A histidine on a strand, with an aspartate in a loop close by, gives a polar centre to the site considered here, on a HAD family hydrolase from a Lachnospiraceae bacterium. Helical leucines lie to one side, and a loop carrying a proline and an isoleucine lies further off. The binder is a 64-residue minibinder that meets this surface with two helices. Nothing here is measured: every structure and every effect on binding comes from computation.

Target sequence: MEIIRLAFFDVDGVLSAPEYRDQGEAVIGFTEEGWQHWCEEEEEAGYRYCKPLPPVRTFAEARKKDGSRLFVLTATAGELETRAKVVFVREHYPNLFEAVIPVSHENQKVAVIRRMAKENGIPLTQCMLVEDTLSTLLKAHDAGICAVHVSNIFAGNVSG

Starting binder: SEKERRRRFIKRYMAKYRSQAEEIRELLRENAKKGDGDESYRRFLENILEAIEAFLRNLERAIQ

This is the structural model for those sequences.
């Protein structure tokens, strides 16, 4: 098992249980237009109803204890959504992640990991991506990144 | 009620994971048809599918 030196975590479905309120009713998501409107109305409070995921926090803490540097790597539509995610991460995962790294599309995530690995002299086999998006995990796996689906964390993958 | 809202939220969340499980099953079927399918890819998908199914069982118990 390779030692993990850089670990990247998605927000939606990984660090955040994506729950929102539309006129008092719980919703799990929006159309693209509805999401943009929500972000514009709520600004940095867009994630105020979202809950952290305790098993993911425990997993991330264990990676940091083992010496991994931790980052959030997340697709956002723009600066408002990015700021809302930063607020959420700082509130629920204090002192754990070095940065929140936004990308404009999921398909850019592997390229970001590759660039950061190169900048730090780290092989991709020592990088981890924690995600709930299958296509992104498949691309990461194909590149040699340690790709972890968040459900493996939920299913109790804490054995020694 | 808050309990009922939470139950509806959990059911919607489960629907998302059920859809992903079906996508994985389809990918596994396509990989098997190749005859010379990628073993690493197959194991990766099977590991995720097993975890998703376990998580769905936990959510089903949580809303009973």
């Amino acid at each position: 098992m390779e030692i993990i030196r850089l670990a990247f975590f998605d927000v939606d479905g990984v660090l955040s249980a994506p729950e929102y309120r539309d006129q008092g009713e719980a919703v799990i998501g929006f159309t693209e237009e509805g999401w943009q409107h929500w972000c514009e109305e709520e600004e940095e409070a867009g994630y105020r109803y979202c809950k952290p995921l305790p098993p993911v926090r425990t997993f991330a803490e264990a990676r940091k204890k083992d010496g991994s540097r931790l980052f959030v790597l997340t697709a956002t539509a723009g600066e408002l959504e990015t700021r809302a995610k930063v607020v959420f991460v700082r509130e629920h995962y204090p002192n754990l992640f070095e940065a929140v790294i936004p990308v404009s599309h999921e398909n850019q995530k592997v390229a970001v990991i590759r660039r950061m690995a190169k900048e730090n002299g780290i092989p991709l086999t020592q990088c981890m991506l924690v995600e709930d998006t299958l296509s992104t995990l498949l691309k990461a796996h194909d590149a040699g990144i340690c790709a972890v689906h968040v459900s493996n964390i939920f299913a109790g993958n804490v054995s020694g | 009620s808050e309990k009922e809202r939470r139950r509806r939220f959990i059911k919607r969340y489960m629907a998302k994971y059920r859809s992903q499980a079906e996508e994985i099953r389809e990918l596994l079927r396509e990989n098997a048809k190749k005859g010379d399918g990628d073993e690493s890819y197959r194991r990766f998908l099977e590991n995720i599918l097993e975890a998703i199914e376990a998580f769905l069982r936990n959510l089903e118990r949580a809303i009973q």

At the outset, the binder's first helix sets Phe9 against the target's loop, Lys16 against target Asp132 and Gln20 against target His149. Its second helix runs from target Leu138 and His141 to target Phe154. Each step changes the binder alone, beginning from the best design so far and being compared with it.

The first step, p.Arg12Asp + p.Tyr13Pro + p.Phe44Asn, sends computed binding sharply down. No reliable pose emerges, so only the old contacts offer clues. Binder Phe44 lies against target Leu137, Leu138, His141 and Ala147, a largely nonpolar patch that a small amide would cover poorly. Proline may also disrupt the first helix, and the effects cannot be separated. The starting design stays.

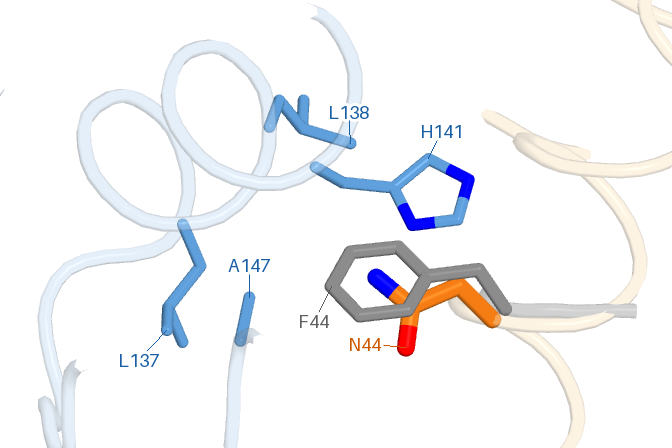
The p.Phe44Asn change, laid onto the earlier pose by target Leu137, Leu138, His141 and Ala147, with the old side chain gray, the new one orange and target residues blue. These views use one predicted model apiece and draw its polar contacts as dashes; some don't hold up in repeat predictions, and the text doesn't count them.

The combination p.Phe9Asp + p.Leu27Tyr + p.Ala51Lys is predicted to destabilize the complex severely, and its placement is uncertain. Aspartate would bring a negative charge to where binder Phe9 meets target Pro18, Glu19 and Ile28. Lysine may be too long for the spot where binder Ala51 rests on target Ser151 and Asn152. None of the changes is kept.

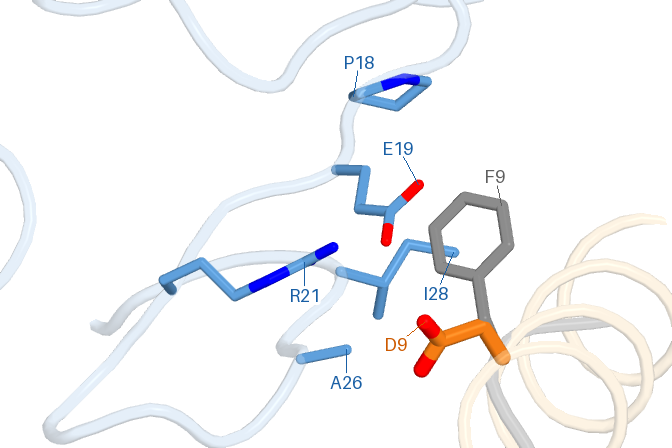
The p.Phe9Asp change, laid onto the earlier pose near target Pro18, Glu19 and Ile28.

With p.Phe9Ala + p.Phe55His, computed binding goes up. Binder Ala9 retains the contact with target Ile28 while giving up Pro18 and Glu19. On the second helix, binder His55 still lies against target Phe154 and adds a hydrogen bond to target Ser151. A polar ring plausibly suits a spot offering both an aromatic neighbour and a hydroxyl, although either change could account for the gain. Both are carried forward.

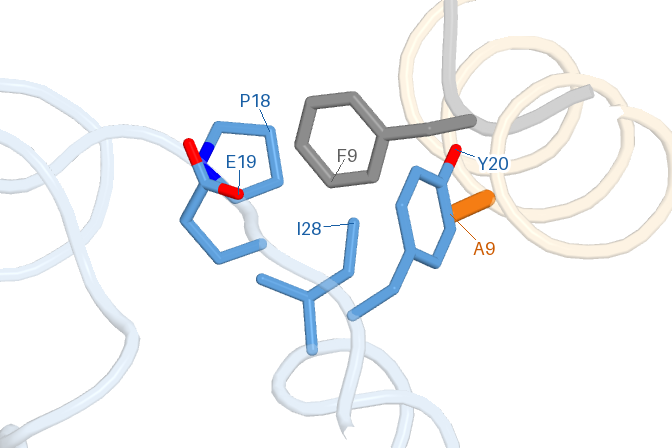
The p.Phe9Ala change beside target Pro18, Glu19, Tyr20 and Ile28.

Next, p.Gln20Leu + p.Glu23Tyr is predicted to destabilize the complex. Both new side chains touch target Leu134, as the old ones did. Leucine, however, cannot reproduce the hydrogen bonds from binder Gln20 to target His149 and the Asp132 backbone, and binder His55 loses its hold on target Ser151. A nonpolar group may sit poorly beside these polar partners. The pair is dropped.

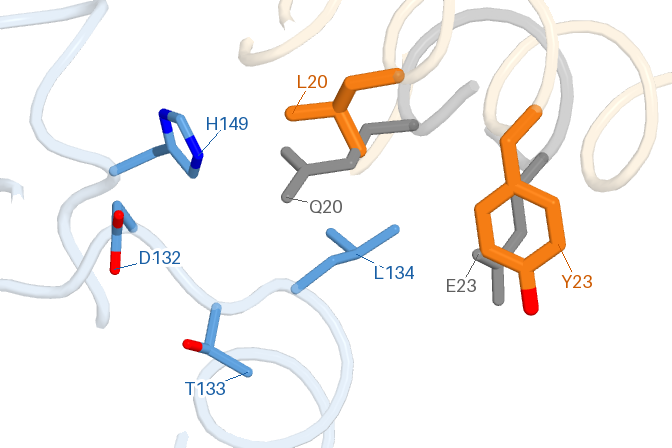
The p.Gln20Leu and p.Glu23Tyr changes near target Asp132, Thr133, Leu134 and His149.

Computed binding goes down with p.Tyr17Phe + p.Asn47Phe. Binder Phe17 stays on target His149 and reaches Val150, while binder Phe47 spreads over target Asn152, Asn157 and Val158. The backbone hydrogen bond between position 47 and target Asn152 disappears, and binder Arg6 comes near the like-charged target Lys51. The extra nonpolar contact apparently fails to repay these costs, and neither change is retained.

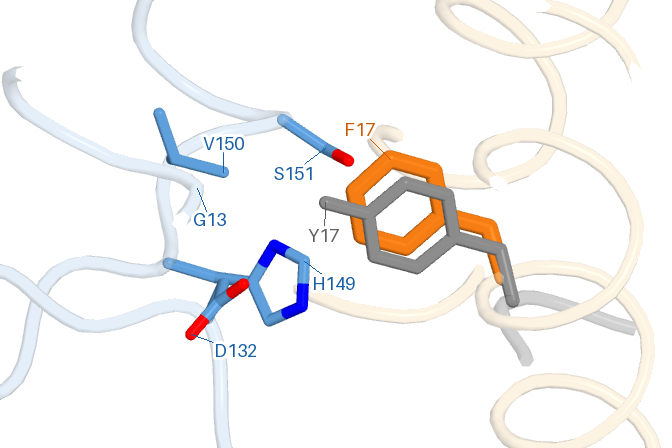
The p.Tyr17Phe change among target Gly13, Asp132, His149, Val150 and Ser151.

For p.Lys16His + p.Gln20Phe, the predicted destabilization is large, and the binder has no dependable pose. Histidine is shorter than lysine and mostly uncharged, so it is unlikely to preserve the salt bridge to target Asp132. Phenylalanine puts a bulky ring where glutamine made hydrogen bonds. The best design so far stands.

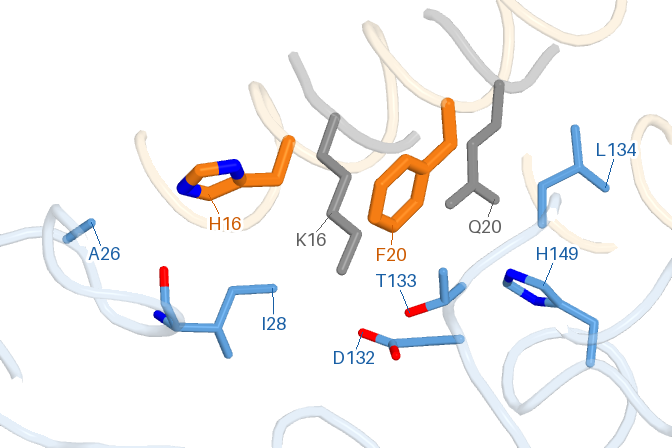
The p.Gln20Phe and p.Lys16His changes near target Asp132, Thr133, Leu134 and His149.

The step p.Ile10Leu + p.Glu23Val leaves computed binding essentially level. Binder position 10 has no lasting target contact with either residue, and valine at 23 leans on target Leu134 as glutamate did. That contact seems to need only some side-chain carbon, with the charge mattering little. The changes are not adopted.

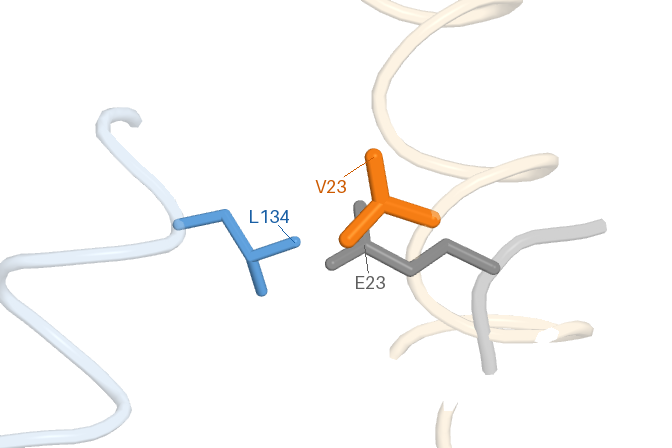
The p.Glu23Val change next to target Leu134.

A steep fall in computed binding follows p.Tyr13Phe + p.Gln20Lys + p.Asn47Lys, with no trustworthy pose to inspect. Binder Tyr13, which lay on target Pro18 and Ile28, loses its hydroxyl. Long cations replace the neutral amides facing target His149 and Asn152, and may fit those places badly. All are discarded.

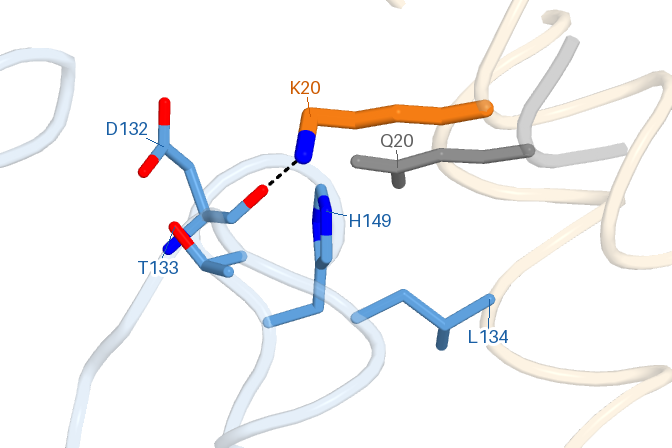
The p.Gln20Lys change near target Asp132, Thr133, Leu134 and His149.

The set p.Lys16Asn + p.Leu27Phe + p.Ala51Leu is predicted to destabilize the complex greatly, and the pose is again unresolved. Asparagine removes the charge paired with target Asp132. Leucine, like lysine earlier, may crowd target Ser151 and Asn152, and the larger ring at binder position 27, near target Leu138, could also contribute. The set is left behind.

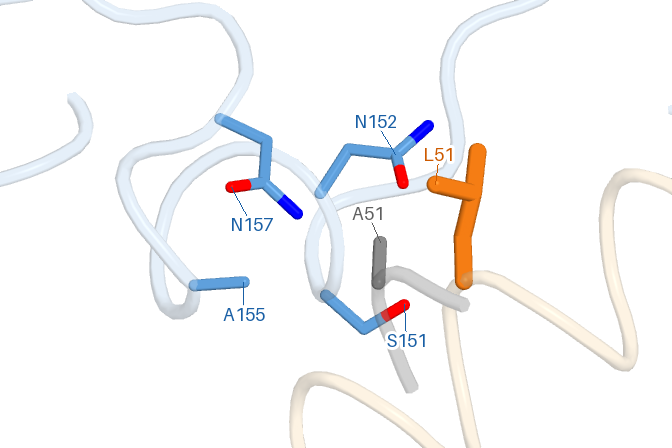
The p.Ala51Leu change beside target Ser151, Asn152, Ala155 and Asn157.

The pair p.Asn47Ser + p.Ile52Leu is predicted to stabilize the complex. Binder Ser47 keeps the backbone hydrogen bond to target Asn152 and adds another through its side chain, while binder Leu52 takes over the contact with target His149. Elsewhere, binder Lys16 settles against target Asp132 and bonds to its backbone. A short hydroxyl may allow a closer fit, though the leucine's share is unknown. This becomes the best design so far.

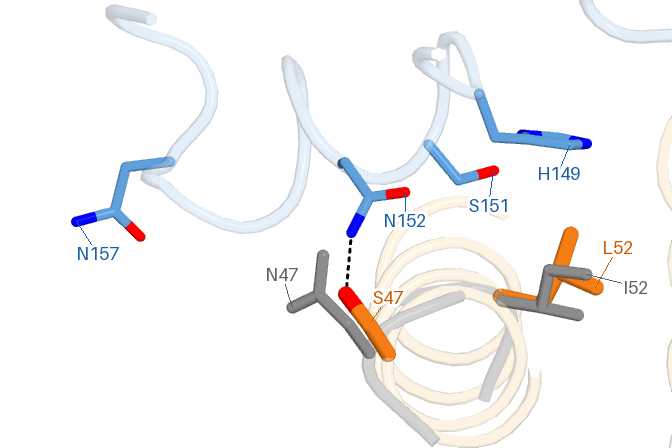
The p.Asn47Ser and p.Ile52Leu changes by target His149, Ser151, Asn152 and Asn157.

Under p.Gln20His + p.Glu23Asn, computed binding drops a long way, and no pose can be assigned with assurance. Histidine can form hydrogen bonds, but its rigid ring may not fit between target Asp132 and His149 as flexible glutamine does. Asparagine also offers target Leu134 less nonpolar surface. Neither is taken further.

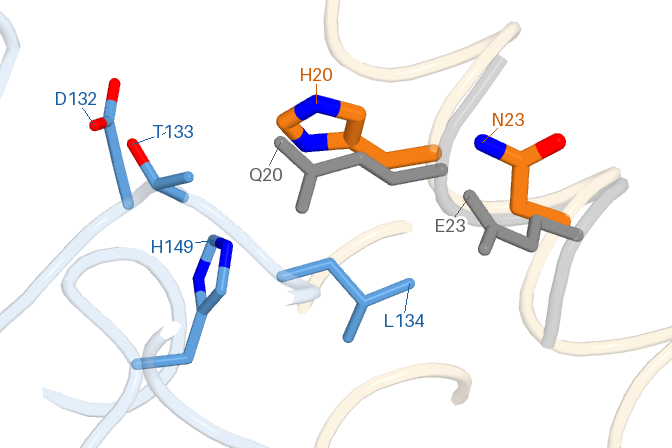
The p.Gln20His and p.Glu23Asn changes near target Asp132, Thr133, Leu134 and His149.

Computed binding goes up with p.Glu2Tyr + p.Arg8Ala + p.Ser40Asn. Binder position 2 trades a salt bridge with target Lys51 for contact with target Arg21, a residue whose flat charged group often pairs well with aromatic rings. Binder Ala8 has no persistent partner, and binder Asn40 only grazes target His141. Further along, binder Lys16 gains a hydrogen bond to target Thr133, and binder Leu27 closes on target Leu138. The changes pass forward together, their individual contributions unresolved.

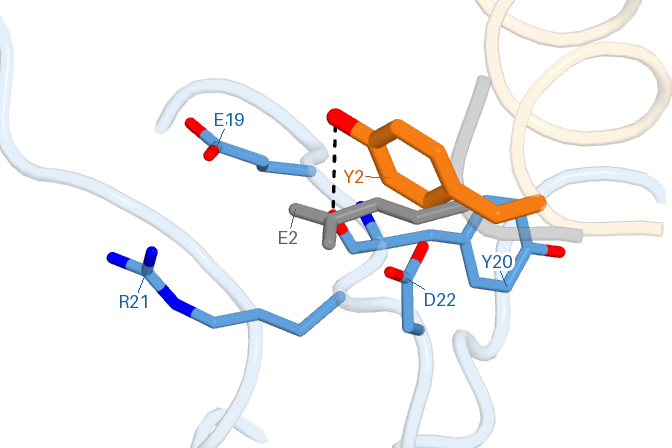
The p.Glu2Tyr change by target Glu19, Tyr20, Arg21 and Asp22, with the old binder laid onto the new pose.

The step p.Arg5Trp + p.Leu52Phe is predicted to destabilize the complex markedly. Binder Trp5 reaches target Pro18, Phe30 and Tyr49, and binder Phe52 adds target Ser151 to its His149 contact. Yet binder Gln20 loses its hydrogen bond to target His149. The large rings may shift the helices out of position, since the added contacts alone do not explain the loss. Both are set aside.

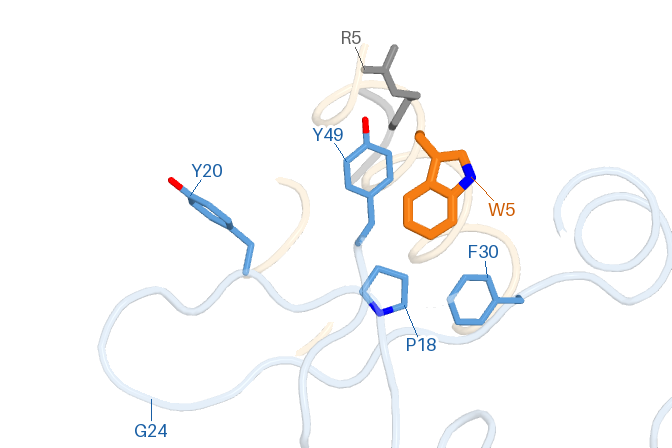
The p.Arg5Trp change among target Pro18, Tyr20, Gly24, Phe30 and Tyr49.

With p.Gln20Glu + p.Ile48Gln, computed binding goes far down. Binder Glu20 still bonds to target His149, but switches from the backbone of target Asp132 to that of Leu134, and its charge may be unwelcome near the aspartate. Binder Gln48 abandons the nonpolar contact with target His149 for a hydrogen bond to Asn152. Binder Phe44 also slips off target Leu137, and binder Ser47 loses its backbone bond. The earlier residues remain.

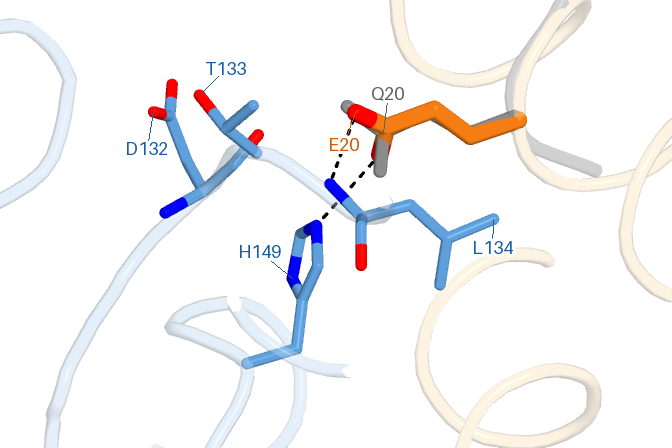
The p.Gln20Glu change near target Asp132, Thr133, Leu134 and His149.

The pair p.Arg5Ala + p.Gln20Ser makes no appreciable difference to computed binding. Binder position 5 only brushes the target's loop, before and after. Binder Ser20 touches target Leu134 but makes neither of glutamine's hydrogen bonds, while binder Arg12 picks up target Phe30. Those bonds therefore look dispensable in this setting, and the earlier losses at position 20 may owe more to shape, charge or accompanying changes. The best design so far is unchanged.

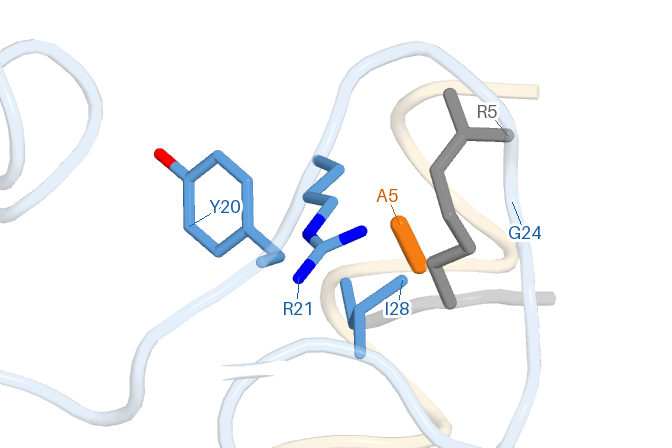
The p.Arg5Ala change near target Tyr20, Arg21, Gly24 and Ile28.

A large predicted destabilization accompanies p.Tyr17Leu + p.Leu45Phe. In the best design so far, binder Tyr17 hydrogen-bonds to target Asp132 and lies against both it and His149, whereas leucine merely skims target Ser151. Binder Lys16 also loses its bond to target Thr133. Binder Phe45 makes fuller contact with target Leu138, which seems poor compensation for a loosened polar centre. The pair is not kept.

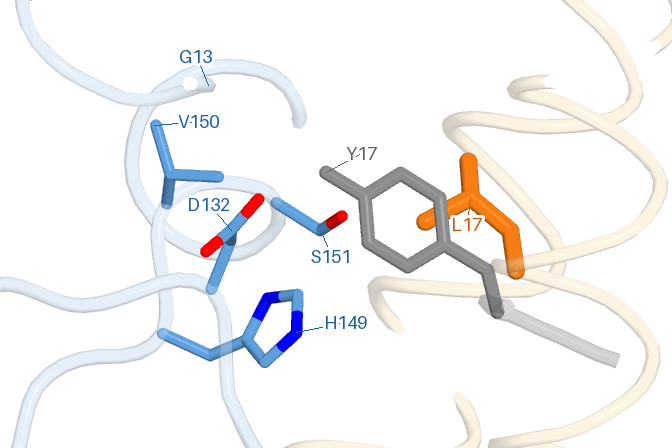
The p.Tyr17Leu change among target Gly13, Asp132, His149, Val150 and Ser151.

Computed binding falls heavily with p.Ala9Gly + p.Arg12Lys + p.Lys16Leu. Binder Leu16 can form neither the salt bridge to target Asp132 nor the hydrogen bond to Thr133. Glycine removes the methyl group resting on target Pro18 and Ile28 and may loosen the helix, while binder position 12 stays marginal. None is carried on.

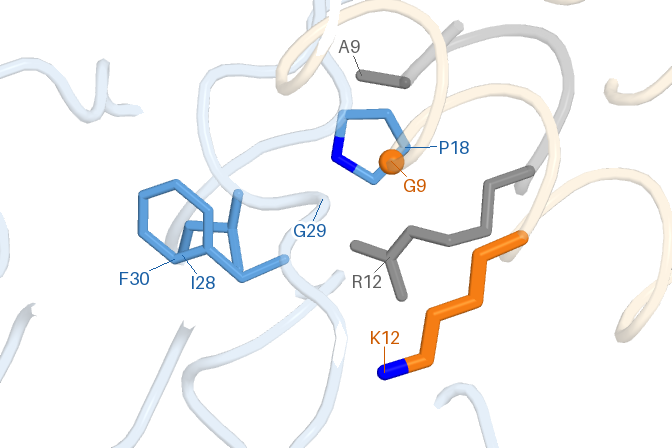
The p.Ala9Gly and p.Arg12Lys changes by target Pro18, Ile28, Gly29 and Phe30.

The combination p.Lys16Arg + p.Leu45Tyr + p.Ser47Val is predicted to destabilize the complex substantially. Binder Arg16 preserves the salt bridge to target Asp132 and bonds to its backbone, but misses Thr133. Binder Val47 loses the hydrogen bonds to target Asn152, and binder Tyr45 meets target Leu138 as binder Leu27 leaves it. Keeping the charge is thus not enough to protect this variant, and it is dropped.

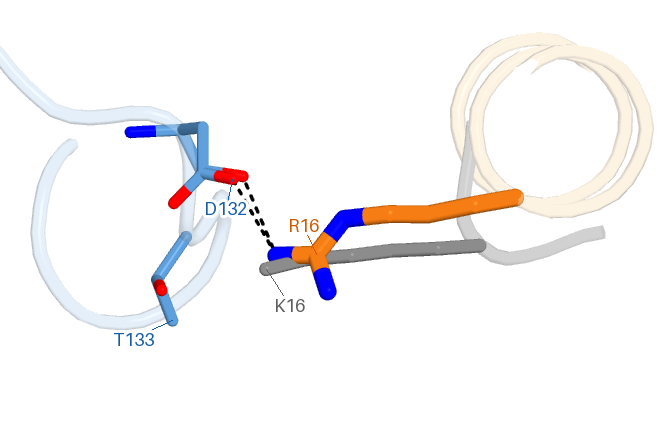
The p.Lys16Arg change beside target Asp132 and Thr133.

The best design overall carries p.Glu2Tyr + p.Arg8Ala + p.Phe9Ala + p.Ser40Asn + p.Asn47Ser + p.Ile52Leu + p.Phe55His. Its computed binding is far above that of the start, and its interface is predicted with confidence.

Final binder: SYKERRRAAIKRYMAKYRSQAEEIRELLRENAKKGDGDENYRRFLESILEALEAHLRNLERAIQ

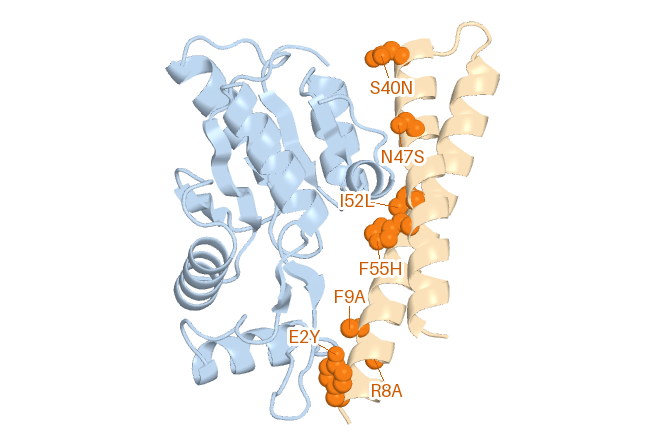
The whole final complex, with the target pale blue, the binder pale orange and the side chains that differ from the start as orange spheres.

The predictions favor a binder that meets target Asp132 with lysine at position 16 and tyrosine at 17. Position 20, between target Asp132 and His149, prefers glutamine and appears to tolerate serine. Around this centre, nonpolar side chains suit: binder Ile48 and Leu52 on target His149, Ile24 and Leu27 on target Leu134 and Leu138, and Phe44 on target Leu137, His141 and Ala147. Near target Ser151 and Asn152, the favored binder residues are a small hydrogen-bonding serine at 47, alanine at 51 and histidine at 55. The target's loop is met by binder Tyr2, Ala9 and Tyr13.

Because the changes came in groups, these preferences remain inferences. The predictions argue against replacing binder Lys16 or Tyr17, against charged or bulky nonpolar residues at 20, and against larger side chains at 45, 47 and 51. Rings that add contact at the expense of existing hydrogen bonds are likewise best avoided.